The target was a copper amine oxidase-like N-terminal domain-containing protein from Capsulimonas.

Target sequence: MSYTLNGQAVALTEEPHEKDGVVYVPLKEVVTALGGTVTWDNETKTAAATIGQWTATFQMAENTADVNGTAVTYSAPSYVDNGELYVPVDFFQQAYGYKLAGSGTDVSLSV

Starting antibody Fv, numbered sequentially along each chain: VH: EVQLQQSGPELVKPGASVKMSCKASGYTFTSYDIHWVKQKPGQGLEWIGYIIPSSGYTKYNEKFKGKATLTSDKSSSTAYMELSSLASEDSAVYYCARKSSNRSLDYWGQGTLVTVSA VL: NIMMTQSPSSLAVSAGEKVTMSCKSSQSIPKHGNRGELVAWYQQKPGQSPKLLIYWASTRHSGVPDRFTGSGSGTDFTLTISSVQAEDLAVYYCHQSFKGHTFGGGTKLEIK

Modelled complex:
Amino acid sequence: MSYTLNGQAVALTEEPHEKDGVVYVPLKEVVTALGGTVTWDNETKTAAATIGQWTATFQMAENTADVNGTAVTYSAPSYVDNGELYVPVDFFQQAYGYKLAGSGTDVSLSV
Amino acid sequence: EVQLQQSGPELVKPGASVKMSCKASGYTFTSYDIHWVKQKPGQGLEWIGYIIPSSGYTKYNEKFKGKATLTSDKSSSTAYMELSSLASEDSAVYYCARKSSNRSLDYWGQGTLVTVSA
Amino acid sequence: NIMMTQSPSSLAVSAGEKVTMSCKSSQSIPKHGNRGELVAWYQQKPGQSPKLLIYWASTRHSGVPDRFTGSGSGTDFTLTISSVQAEDLAVYYCHQSFKGHTFGGGTKLEIK
């Protein structure tokens, strides 16, 4: 399992995995590797993930997010596993406009 | 053919509330967000907010929080907007519009005229 | 909040003439990924609701005639009508969808 971000191989501590035919990635580690930040509001179960000028806000177990005042939809609900919030890899395409590539759990995100 | 059919004109008194409807046809209602836009007579367009019909999630322009309330009914493919505590500045045409995946408003209703008069 | 300033506020031209109208944003409007900038243009004919003409700054919506061209980047965006026709009488609005949603004040086009 591997990550390629903007054509560079990146070693993250949490690995991509497949669940019900959907490839999931750890939100915080991937956002951080892309130069962004993640915040969490435990009262509303709401994540906010900012990369550059884009802030995606979504609730846990939803497959939609608000991105700068406009909704986007991604392929499956987010979920928590072992204290980590996981999102479908296409969340990054839908929220931030990244290109997705890769096979199975070999994940590639580029501009 | 995509259509958004809005309810008819409303003549109301200051302080009252009004609830208008936007019935969608020609597409899968739950697959697209509905946005609402205000246009005062002879003036430009002002964004109010949106609703996601599949989840009921709403987002508002800060200016309209407490003024507008957005709801929807999946079974009738209808979005609703309620305006509360009406005042003269609320007199306008109110449009519903469908948001495309490209973040533009690709189909608009015909508008609902609201007139607030003493 | 991002302001969208349109100019001119109105203009009148003869049929067949080229028209250019401007929309300036108070902040740079970016692309979303490999798509165009998050600026759209709408046409509102008298007594009608707005109709989408252009999205992503320069992409024509389905069914929009080739004479309508959107262009620009950053803070400066332009709608051009290459050969104005009588049915183009309308107010034209630009719209940003990068941070919330803001419409320009409109450019009214009249045909002499």

All structures and binding effects described here were predicted by computation, and none was measured.

Candidate 1 made light-chain His32Arg/Ser97Thr in the starting design, the initial template. His32 had contacted target Trp54 and Tyr96 and hydrogen-bonded to the Ala95 backbone, while Ser97 grazed target Thr70. Taking on these edits brought a large predicted loss of binding. No reliable pose emerged, though a long, charged arginine may have fitted the histidine's aromatic surroundings poorly.

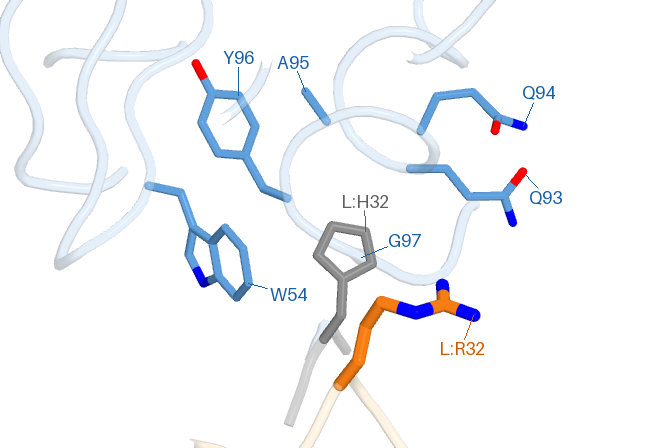
Light-chain His32Arg overlaid on the template's pose near target Trp54, Ala95 and Tyr96, with the old side chain gray, the new one orange and target residues blue. The close-ups each come from a single predicted structure, whose polar contacts are dashed; the discussion ignores those that don't recur across predictions.

Candidate 2 combined heavy-chain Arg103Gly with light-chain Leu38Ile. Arg103 had hydrogen-bonded to target Thr70 and the Val67 backbone, and Leu38 had rested against target Trp54. The pair pushed predicted binding downward. Ile38 still reached Trp54, but Gly103 made no lasting contact, so the missing side chain was the likelier cause.

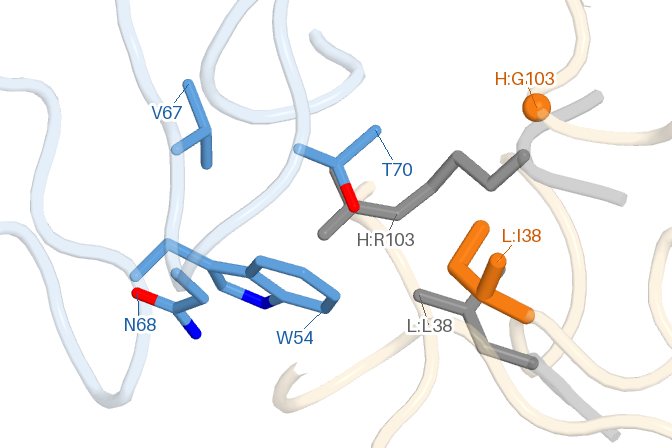
Heavy-chain Arg103Gly and light-chain Leu38Ile with target Trp54, Val67 and Thr70.

Candidate 3 carried heavy-chain Asp33Thr and light-chain Gly33Arg. The aspartate had brushed target Ala71, and the glycine target Tyr96 and Gly97. Modelled target engagement was greatly reduced relative to the template. The complex could not be placed with confidence, leaving no contacts to explain the drop.

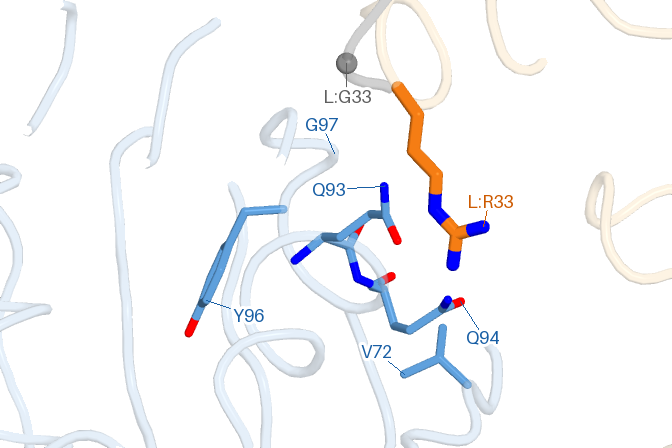
Light-chain Gly33Arg overlaid on the template's pose near target Tyr96 and Gly97.

Candidate 4 paired heavy-chain Tyr57Lys with light-chain Arg35Tyr. Tyr57 had only skimmed target Asp66, and Arg35 had no stable partner. Versus the template, this was predicted to be a much stronger binder, and it became the template. Lys57 hydrogen-bonded to target Gln59 and formed a salt bridge with Glu62. Tyr35 lay against target Gly97, and light-chain Gly33 gained a backbone hydrogen bond with target Tyr96. A positive charge near an acid and a flat ring over glycine were both plausible contributors.

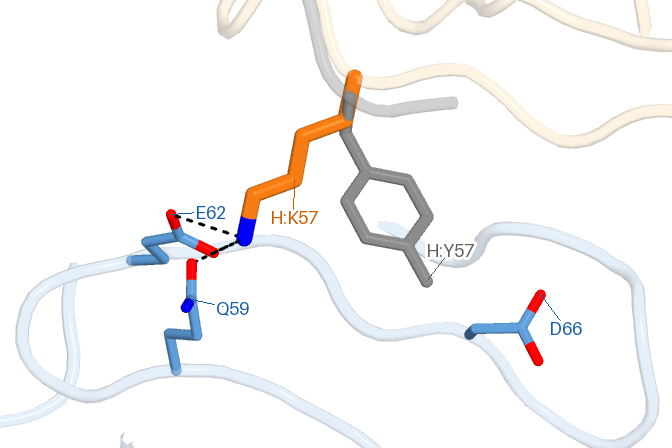
Heavy-chain Tyr57Lys with target Gln59, Glu62 and Asp66.

Candidate 5 introduced light-chain Gly33Ala/Tyr35Ile, at the residues that had just engaged target Tyr96 and Gly97. The computed call on binding was strongly unfavorable. No dependable pose was found. The loop may have needed glycine's backbone freedom, tyrosine's flat face, or both.

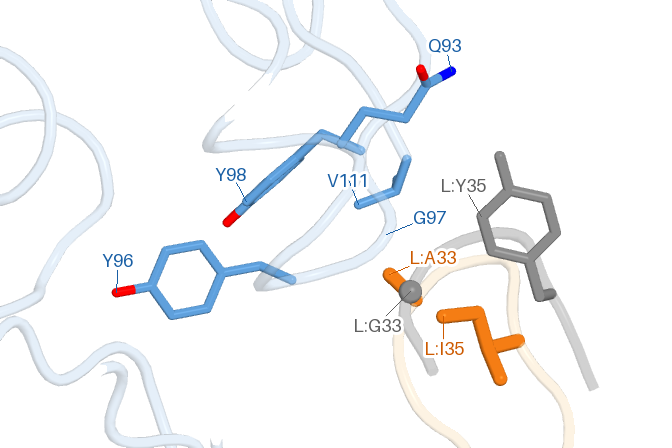
Light-chain Gly33Ala/Tyr35Ile with target Tyr96, Gly97 and Tyr98.

Candidate 6 joined heavy-chain Ser55Asn to light-chain Lys99Thr. Ser55 had no persistent contact, and Lys99 had grazed target Asn68. The predicted result was an improvement in binding, and both edits entered the template. Asn55 hydrogen-bonded to target Thr64, probably because its amide reached farther than serine's hydroxyl, while Thr99 remained peripheral. The pair gained even though heavy-chain Lys57 lost its salt bridge.

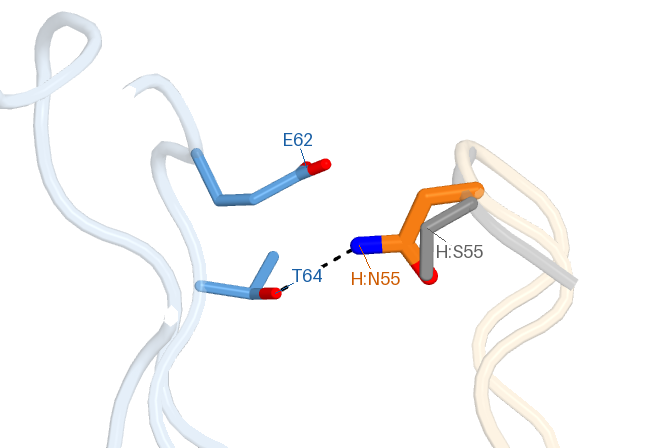
Heavy-chain Ser55Asn with target Glu62 and Thr64.

Candidate 7 made the single edit light-chain Pro30Leu, where proline had sat against target Gln53 and Trp54. This drove expected binding down. Leu30 kept only Gln53, and light-chain Gly33 and Asn34 lost their hydrogen bonds to the target backbone at Tyr96 and Gly97. Proline's rigid ring probably both covered the tryptophan and helped shape CDR-L1.

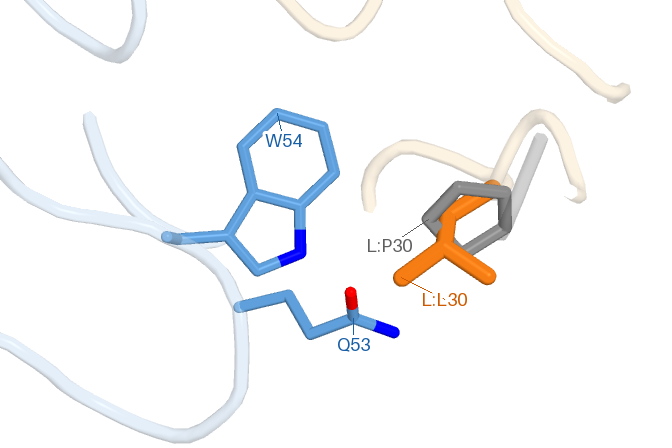
Light-chain Pro30Leu with target Gln53 and Trp54.

Candidate 8 carried light-chain His32Phe/Phe98Leu. His32 had touched target Trp54 and Tyr96 and bonded to the Ala95 backbone. Phe98 had touched target Gln53 and Trp54, with a backbone hydrogen bond to Asn68. Computed engagement fell far below the template's. Phe32 packed broadly but could not donate histidine's hydrogen bond, and the smaller Leu98 lost Gln53. Either loss could have mattered.

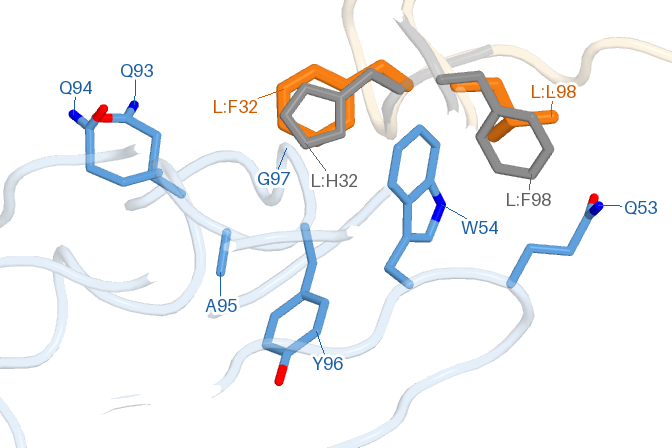
Light-chain His32Phe/Phe98Leu with target Gln53, Trp54, Ala95 and Tyr96.

Candidate 9 made light-chain Phe98Tyr/Thr99Lys, altering the ring beside target Gln53 and Trp54 and the threonine that brushed target Asn68. Against the template, it was predicted to be a much weaker binder. Tyr98 kept the packing but lost the backbone hydrogen bond to Asn68, while Lys99 stayed marginal. Since earlier templates had accommodated that lysine, the added hydroxyl was the more likely problem, perhaps by shifting the loop.

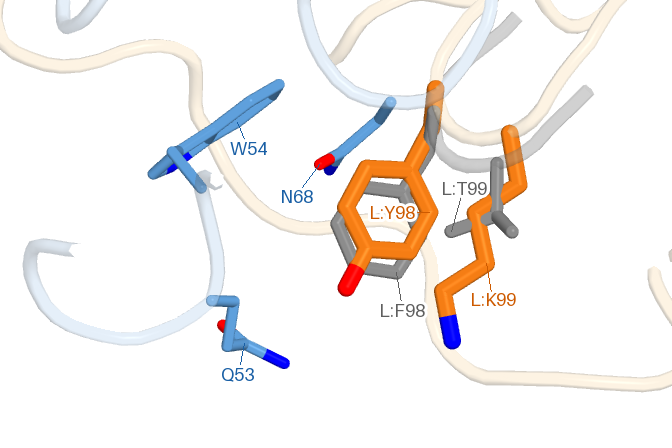
Light-chain Phe98Tyr/Thr99Lys with target Gln53, Trp54 and Asn68.

Candidate 10 tested heavy-chain Ser54Gly, where serine had made only glancing contact with target Thr64. The predicted effect on binding was about neutral, and the template was kept. Gly54 held no steady contact, suggesting that the serine had contributed little.

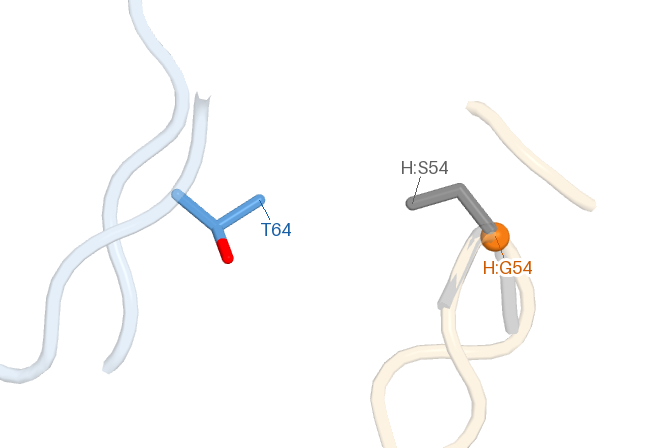
Heavy-chain Ser54Gly with target Thr64.

Candidate 11 combined heavy-chain Tyr50Phe with light-chain Pro30Glu. Tyr50 had hydrogen-bonded to target Asp66 and lain against Thr70 and Ala71, while Pro30 had met target Gln53 and Trp54. With these edits, the model showed a loss of binding. Phe50 retained the packing but lacked the hydroxyl for Asp66, and Glu30, like leucine before it, lost Trp54. New CDR-L1 hydrogen bonds and a restored heavy-chain Lys57 salt bridge apparently did not compensate.

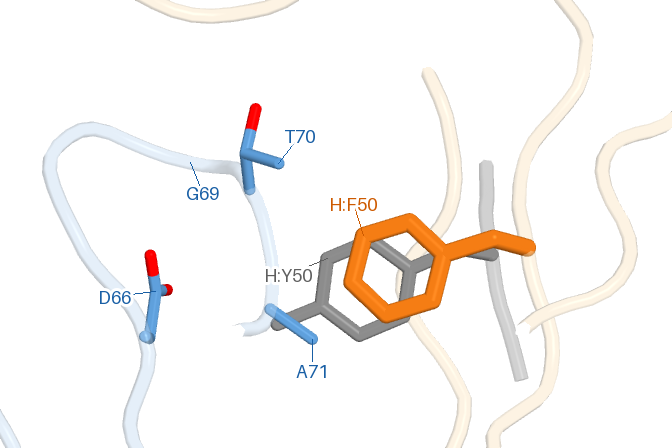
Heavy-chain Tyr50Phe with target Asp66, Thr70 and Ala71.

Candidate 12 paired heavy-chain Asp33Tyr with light-chain Phe98Leu. Asp33 had skimmed target Ala71, and Phe98 had engaged target Gln53, Trp54 and Asn68. Together the edits sent predicted binding sharply downward. No trustworthy pose resulted. Both positions had featured in earlier large losses, so neither edit could be singled out.

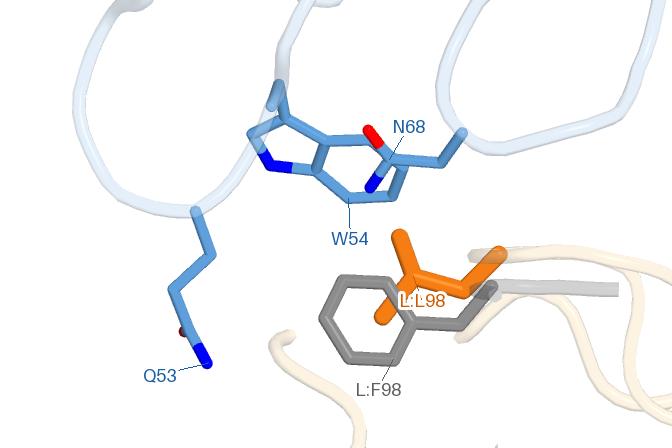
Light-chain Phe98Leu overlaid on the template's pose near target Gln53, Trp54 and Asn68.

Candidate 13 made heavy-chain Arg103Phe alone. In this template, arginine had leaned on target Thr70 and hydrogen-bonded to the Gln94 backbone. Modelled engagement improved, and the candidate became the template. Phe103 gave up the hydrogen bond but covered target Thr70 and Val72. Taken with the glycine candidate, this suggested that the site rewarded nonpolar bulk and did not need a charge.

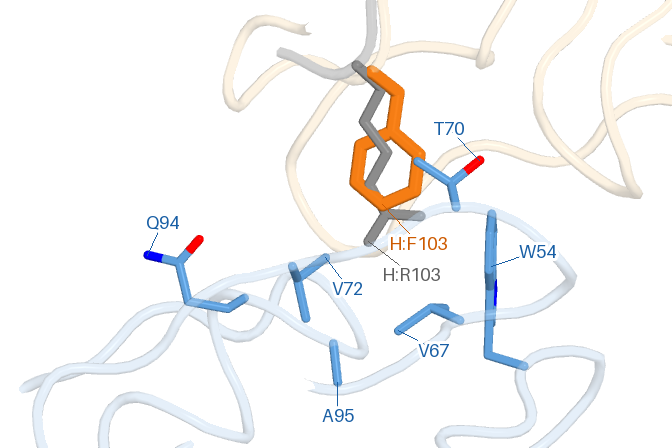
Heavy-chain Arg103Phe with target Thr70, Val72 and Gln94.

Candidate 14 carried heavy-chain Lys59Arg and light-chain Gly33Arg. Lys59 had formed a salt bridge with target Asp66 and touched Gly69, and Gly33 had shared a backbone hydrogen bond with target Tyr96. Versus the template, this was expected to be a far weaker binder. Arg59 preserved lysine's contacts. Arg33 contacted target Tyr96, Gly97 and Tyr98 and hydrogen-bonded to the last, but the backbone bond was gone. Every candidate replacing this glycine had fared much worse, hinting that the loop disfavored a side chain there, although each carried a second edit.

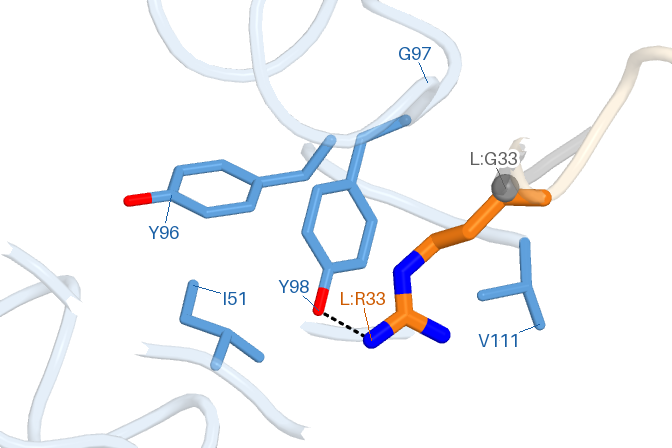
Light-chain Gly33Arg with target Tyr96, Gly97 and Tyr98.

Candidate 13 was the best overall, with a confidently modelled interface and far better predicted binding than the start. It retained heavy-chain Ser55Asn/Tyr57Lys/Arg103Phe and light-chain Arg35Tyr/Lys99Thr.

Final sequence: VH: EVQLQQSGPELVKPGASVKMSCKASGYTFTSYDIHWVKQKPGQGLEWIGYIIPSNGKTKYNEKFKGKATLTSDKSSSTAYMELSSLASEDSAVYYCARKSSNFSLDYWGQGTLVTVSA VL: NIMMTQSPSSLAVSAGEKVTMSCKSSQSIPKHGNYGELVAWYQQKPGQSPKLLIYWASTRHSGVPDRFTGSGSGTDFTLTISSVQAEDLAVYYCHQSFTGHTFGGGTKLEIK

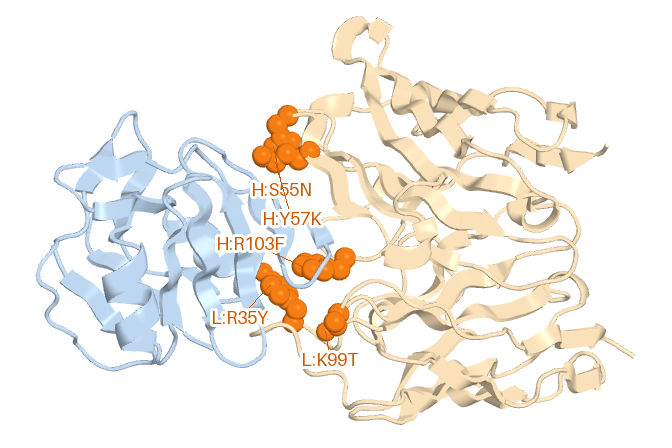
The final complex, with the target pale blue, the binder pale orange and side chains that differ from the start as orange spheres.

On the heavy chain, the predictions favored polar partners for the target's polar strand residues: Tyr50's hydroxyl and Lys59's charge at Asp66, Asn55's amide at Thr64, and Lys57 at Gln59 and neighboring Glu62. Target Thr70 and Val72 favored a large nonpolar ring at heavy-chain position 103, whereas position 54 tolerated losing its side chain.

On the light chain, they favored surrounding target Trp54 with rigid Pro30, aromatic and hydrogen-bonding His32, aliphatic Leu38 and Phe98, whose backbone also held target Asn68. Gly33, Asn34 and Tyr35 fitted the target stretch at Tyr96 and Gly97 through backbone hydrogen bonds and a flat ring. The edits to avoid were replacements of light-chain Pro30 and, on evidence from paired edits only, of light-chain His32, Gly33 or Phe98 and heavy-chain Asp33 or Tyr50. Added side-chain contacts generally did not make up for a lost backbone hydrogen bond in the light-chain loops.